Designing a minibinder against an ASCH domain-containing protein

The starting design is a 63-residue minibinder that lays two helices against an ASCH domain-containing protein from Gammaproteobacteria.

Target sequence: MKALSIRQPWAWLIVNGFKGVENRSWHTKYRGPILVHAAKGLTRREYDEAYRFVEGIDPLLAGMIPSFEVILRGGIVGFTHIINSVDQATADPWFVGPKGFILSTSGVLPFTPLKGRLSFFETGLGLSPRNKSFVLVPEEEL

Starting design: MSIVEILEKILKILAKRLNELKEIIKNTGSASSAEETDILAKLFKIIYKLRKRAKKQEKEEKQ

The predicted pose of the binder on its target:
Amino acid sequence: MKALSIRQPWAWLIVNGFKGVENRSWHTKYRGPILVHAAKGLTRREYDEAYRFVEGIDPLLAGMIPSFEVILRGGIVGFTHIINSVDQATADPWFVGPKGFILSTSGVLPFTPLKGRLSFFETGLGLSPRNKSFVLVPEEEL
Amino acid sequence: MSIVEILEKILKILAKRLNELKEIIKNTGSASSAEETDILAKLFKIIYKLRKRAKKQEKEEKQ
Repeated sequence: MKALSIRQPWAWLIVNGFKGVENRSWHTKYRGPILVHAAKGLTRREYDEAYRFVEGIDPLLAGMIPSFEVILRGGIVGFTHIINSVDQATADPWFVGPKGFILSTSGVLPFTPLKGRLSFFETGLGLSPRNKSFVLVPEEEL
Repeated sequence: MSIVEILEKILKILAKRLNELKEIIKNTGSASSAEETDILAKLFKIIYKLRKRAKKQEKEEKQ
């Protein structure tokens, strides 16, 4: 499956279904599922700034974000779906722009360490049902 | 009391309990607290979505 690398805590907000927009400087014509890769890079200053941004939207939600020390980074954390790519999303507090990917149908996955890449990248992994959820497996096994 | 106000009260109760459970798990590793956390976190997501939908409906009716 195709993946996109997203910095924390934004990746966490997306896979848990709280954030329905991913801000980028570029448009995409891609529509469909993506794996969400939590980028490895994150400073405490960046985390704190993100926390304050979320707090401005909803303090109760900000309190749900994992702390800087424990938030998972450097791997796949879940999935979502790109349903549109827009220049404006006036009613969405998560839209900062200049472009935004509109997301739908998100889910959390068990953490799978993986090196991230710029833009969309192929992982060679796919979703396999396991009990009441999904796990990532090599696409050869699907 | 409006539907939005009811849902906000529920979210506050869930957030308070979820934060208490974080401390219990951190201090004790309680398996029952971890199970309760999983259940309540799922409920928080559902209620959060319902409040968002209810707020959107109120704005549309005001127009």

Every structure and every verdict on binding here comes from prediction, not measurement.

On binder helix 1, K12 rests against target L60, L18 meets target M64, and K22 hydrogen-bonds to the backbone of target G63. On helix 2, F44 covers the hydrophobic target residues F18, L60 and M64. Binder K45 lies along target N16 and F18, hydrogen-bonding to N16. Binder Y48 contacts target F18 and L61 and hydrogen-bonds to target D58, which also forms a salt bridge with binder R51. Each trial is compared with the reference, the best design so far.

Trial 1. A41T is predicted to be harmless but no help, so the reference stays. On helix 2, alanine has no steady target contact, and threonine only grazes target M64, apparently too lightly to matter.

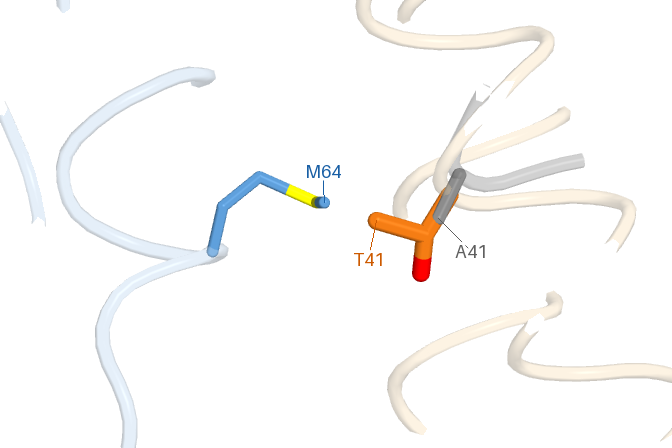
A41T beside target M64, with the old side chain gray, the new one orange and the target residue blue. Throughout, dashed lines are the polar contacts of just the one model drawn; the text follows the consensus of the predictions, so the two can differ.

Trial 2. K42E is computed to be favorable and is carried forward. Neither side chain at this helix 2 position holds a target contact, so contacts do not explain the gain. Reversing the charge may improve longer-range electrostatics.

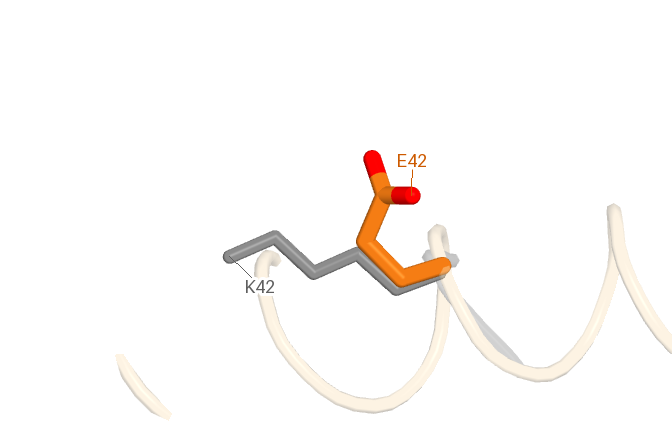
K42E, with no target residue close enough to draw.

Trial 3. K49H is expected to help and joins the reference. On helix 2, lysine has no steady partner, whereas histidine hydrogen-bonds to the backbone of target G17. Binder Y48 loses its hydrogen bond to target D58, which suggests that bond is expendable.

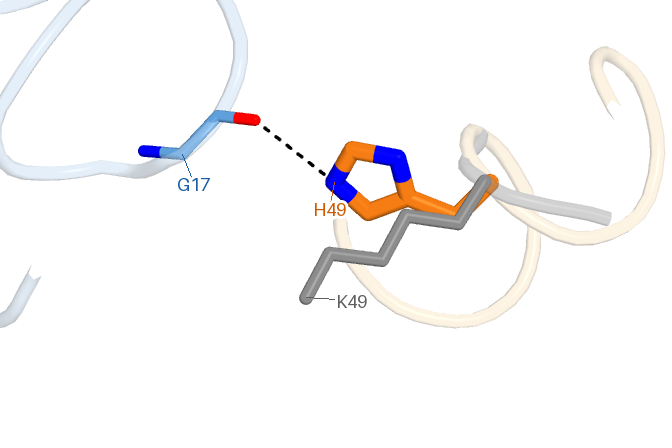
K49H beside target G17.

Trial 4. With K22Y, predicted affinity is far lower, and the mutation is dropped. In the reference, this helix 1 lysine only brushes target G63, M64 and I65. Tyrosine brushes M64 alone, while binder L11 settles against target L60. The bulky ring may fit poorly in this pose, though such small contact changes hardly explain so large a loss.

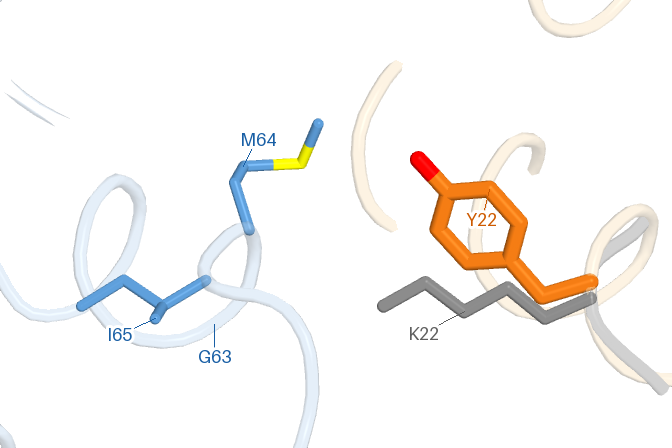
K22Y with target G63, M64 and I65.

Trial 5. K22N/A41V/I46T/H49K is predicted to be very harmful and is not kept. Binder N22 loses touch with the target, V41 skims target M64, and position 46 makes no contact either way. Restoring K49 gives up the bond to target G17, while binder Y48 regains its bond to target D58. Undoing trial 3 probably contributes, but the four effects cannot be separated.

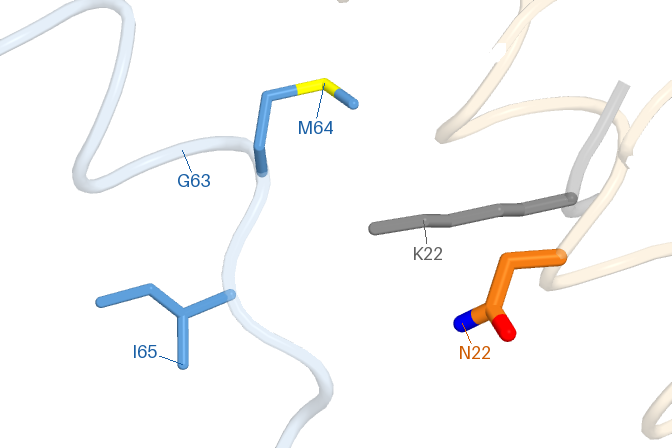
K22N with target G63, M64 and I65.

Trial 6. N19K leaves predicted affinity about the same, and the reference stands. The helix 1 asparagine has only a glancing contact with target G63, and lysine has none, so there seems little to lose.

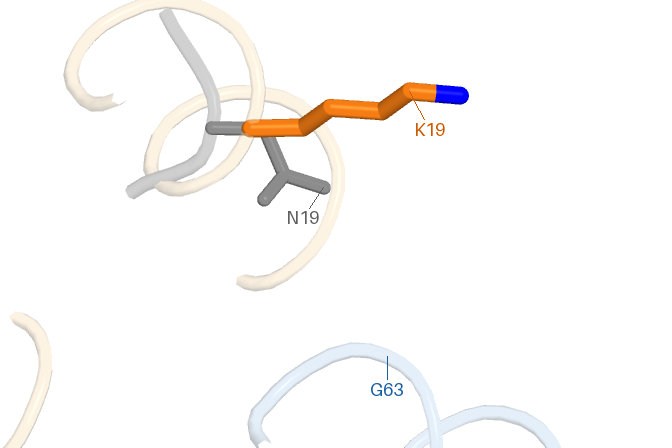
N19K beside target G63.

Trial 7. L40V is expected to hurt and is set aside. Neither residue steadily contacts the target, leaving the loss unexplained at the interface. Valine, branched close to the backbone, suits helices less well than leucine and may unsettle helix 2.

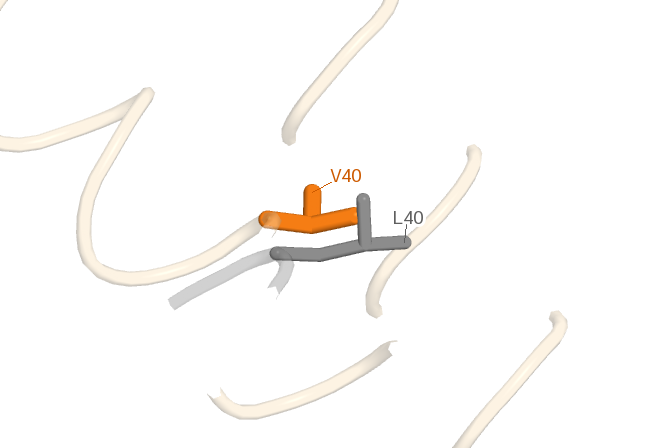
L40V, with no target residue near enough to show.

Trial 8. L11M/K22Y/K26H/A41T is computed to be favorable and becomes the reference. On helix 1, M11 packs against target L60, which leucine only grazed. Binder Y22 replaces lysine's faint contacts with a hydrogen bond to the backbone of target M64 and packing against target P66, a good partner for an aromatic ring. Two previously unengaged positions join in, H26 on target V70 and T41 on target M64. Elsewhere, binder E8 reaches target L60, binder N19 hydrogen-bonds to the backbone of target G63, and binder F44 gains target L61, while binder Y48 stops packing against target D58. Alone, K22Y was predicted to be very harmful and A41T neutral, so the mutations appear to depend on one another, and none earns sole credit.

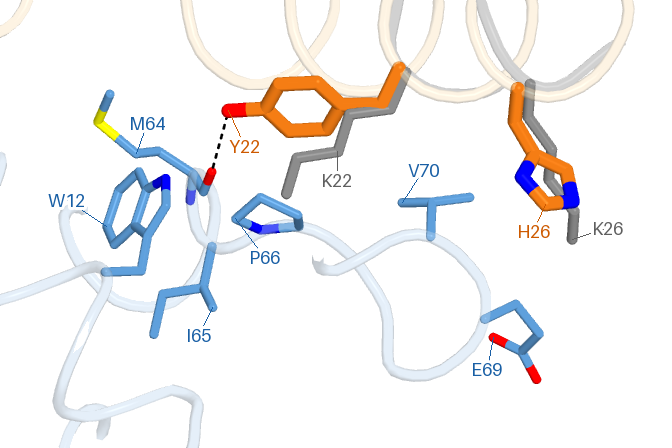
K22Y and K26H, with the old binder laid onto the new pose, near target W12, M64, I65, P66, E69 and V70.

Trial 9. K12G/Y22L/F44Y/Y48F is computed to be strongly unfavorable and is discarded. The variant cannot be placed reliably, so its contacts are unknown. All four original residues touch the target, together covering its F18, L60, L61, M64 and P66. Glycine may loosen helix 1, leucine lacks the hydroxyl of binder Y22, and Y44 brings a polar group to a hydrophobic patch; any of these could contribute.

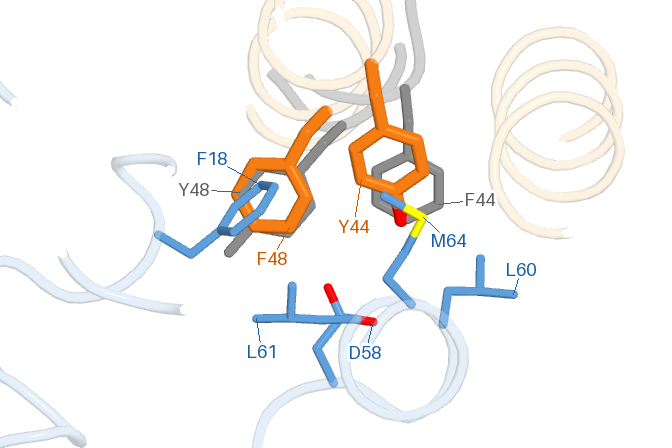
F44Y and Y48F with target F18, D58, L60, L61 and M64.

Trial 10. H26Y is predicted to be neutral, so histidine stays. Both rings lean on target V70 from helix 1, suggesting that either flat side chain can cover this small hydrophobic residue.

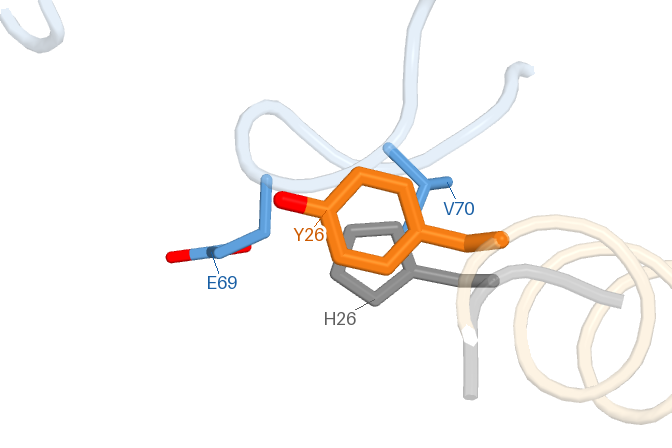
H26Y with target E69 and V70.

Trial 11. For N19L/F44T/Y48D/R51Q, predicted affinity is much lower, and the reference is unchanged. No dependable pose emerges. The replaced residues supplied the bond to target G63, aromatic cover for target F18, L61 and M64, and the salt bridge to target D58. Small polar side chains probably suit that hydrophobic surface poorly, and binder D48 could repel target D58.

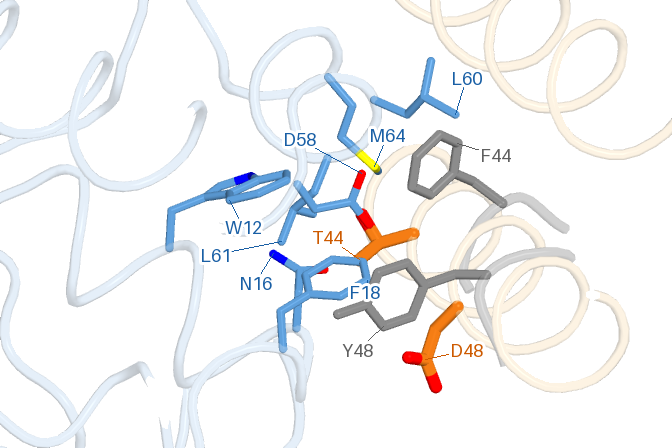
F44T and Y48D laid onto the earlier design's pose, with target W12, N16, F18, D58, L60, L61 and M64.

Trial 12. K16D is predicted to be harmful and is left behind. This helix 1 position has no steady target contact before or after, but its neighbors shift. Binder A15, Y22 and H26 gain packing against target G63, V70 and E69, respectively, while binder N19 loses its bond to target G63. That loss, or aspartate's weak helix preference, may outweigh the added packing.

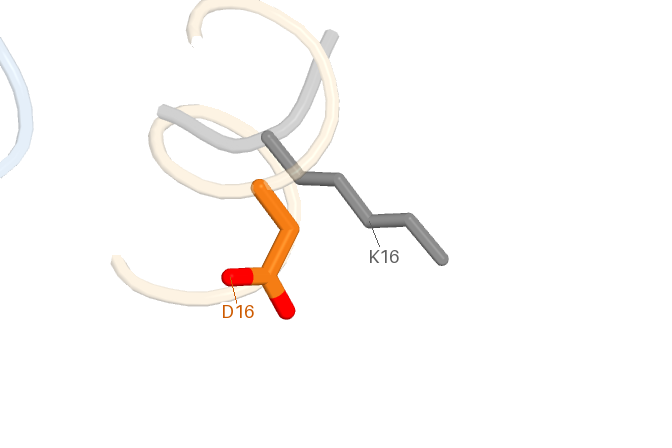
K16D, with no target residue within drawing range.

Trial 13. Y22N is expected to hurt greatly, so tyrosine remains. Asparagine keeps neither the bond to the backbone of target M64 nor the packing against target P66. It can form hydrogen bonds, but probably lacks the reach and broad surface this pose calls for.

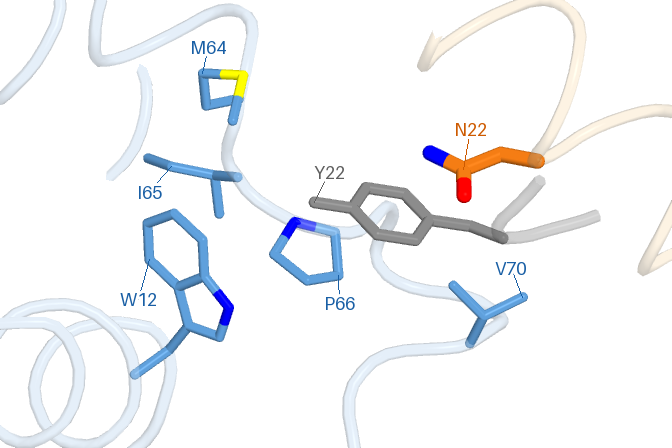
Y22N with target W12, M64, I65, P66 and V70.

Trial 14. L18K/T41E/F44W/Y48M is predicted to be very harmful and is rejected. There is no trustworthy pose to inspect. In the reference, binder L18 lightly touches target M64 and binder T41 packs against it, so the mutations may put charges beside a nonpolar side chain. Reshaping binder F44 and Y48 could also spoil their fit against target F18 and L61.

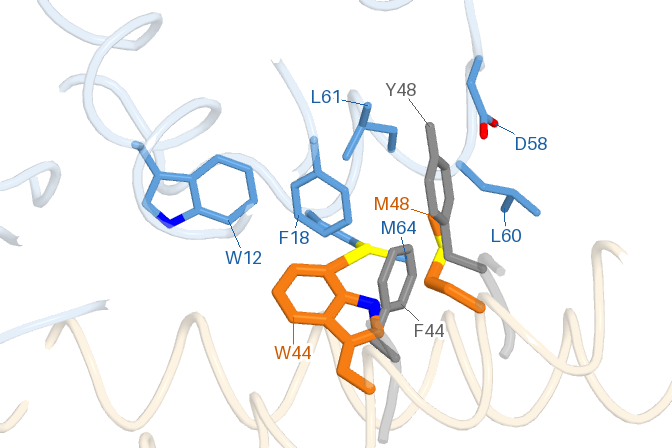
F44W and Y48M with target W12, F18, D58, L60, L61 and M64.

Trial 15. S33A is computed to make little difference and is not adopted. Neither small side chain at this helix 2 position engages the target, consistent with that result.

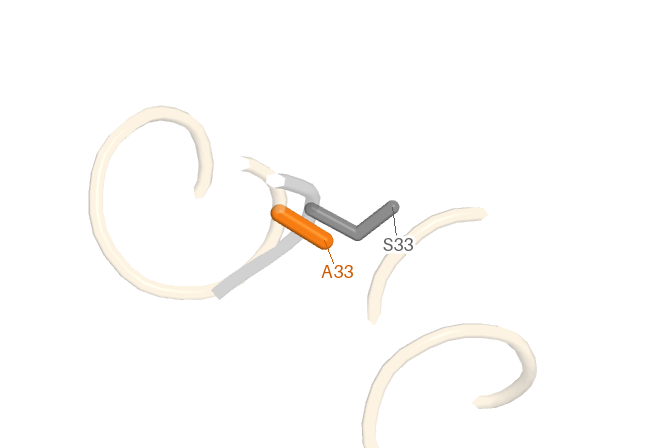
S33A, with no target residue close enough to appear.

Trial 16. Predicted affinity is far lower for M11Q/L18R/H26L/Y48V, and the reference holds. The variant's placement is too uncertain to give contacts. Binder Q11 and R18 bring polarity where nonpolar residues met target L60 and M64. Binder L26 and V48 remove the rings that covered target V70 and target F18 and L61, respectively. No single cause is isolated.

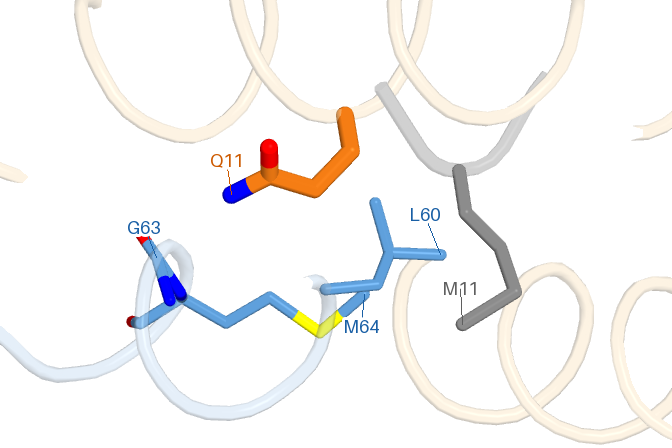
M11Q with target L60, G63 and M64.

Trial 17. N19A is computed to be unfavorable, so asparagine is retained. Alanine's side chain cannot hydrogen-bond to the backbone of target G63, and new packing of binder Y22 against target V70 apparently does not compensate. N19K was tolerated in trial 6, before this bond existed, which suggests asparagine matters once the pose lets it reach its partner.

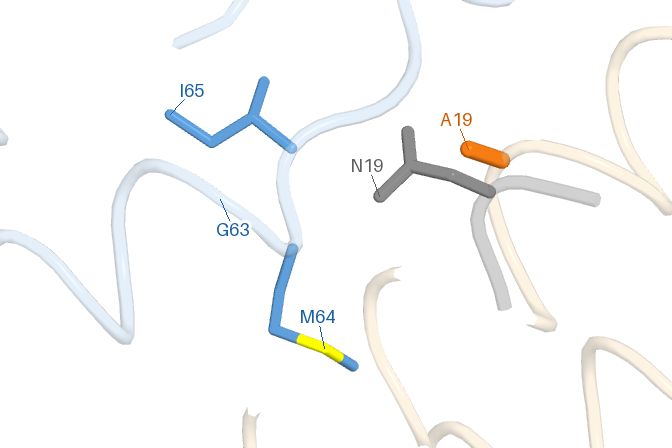
N19A with target G63, M64 and I65.

Trial 18. E35R is expected neither to help nor to hurt and is not carried forward. Neither residue at this helix 2 position has a steady target contact, and the charge reversal seems to be tolerated.

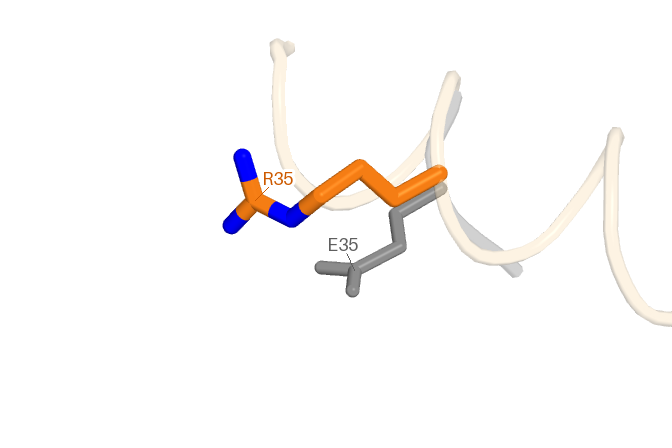
E35R, with no target residue near enough to draw.

The best design overall comes from trial 8 and carries L11M/K22Y/K26H/A41T/K42E/K49H. Its predicted affinity is far higher than the starting design's, and its interface is modelled with confidence.

Final design: MSIVEILEKIMKILAKRLNELYEIIHNTGSASSAEETDILTELFKIIYHLRKRAKKQEKEEKQ

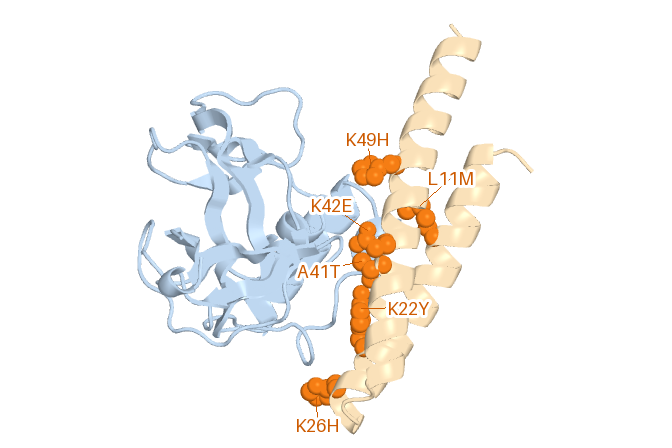
The whole final complex, with the target pale blue, the binder pale orange and side chains that differ from the start as orange spheres.

The predictions favor a binder that covers the hydrophobic patch of target F18, L60, L61 and M64. Aromatic F44 and Y48 do this from binder helix 2, supported by T41, although those rings were only changed alongside other residues. From helix 1, binder E8, M11 and K12 pack around target L60, and the small A15 sits against target M64. In this pose, the predictions also favor tyrosine at binder position 22, reaching target P66 and the M64 backbone, and accept either histidine or tyrosine at 26, over target V70.

Around that patch, the favored design pairs binder N19 with the backbone of target G63, binder K45 with target N16, and binder R51 with target D58. Glutamate at binder position 42 and histidine at 49 are each predicted to help, though neither is among the final interface's main contacts. The predictions argue against shortening binder N19 or Y22, and against combinations that replace the central rings while adding polarity near the patch. They also disfavor K16D and L40V, which make no steady target contact but may weaken the binder's helices.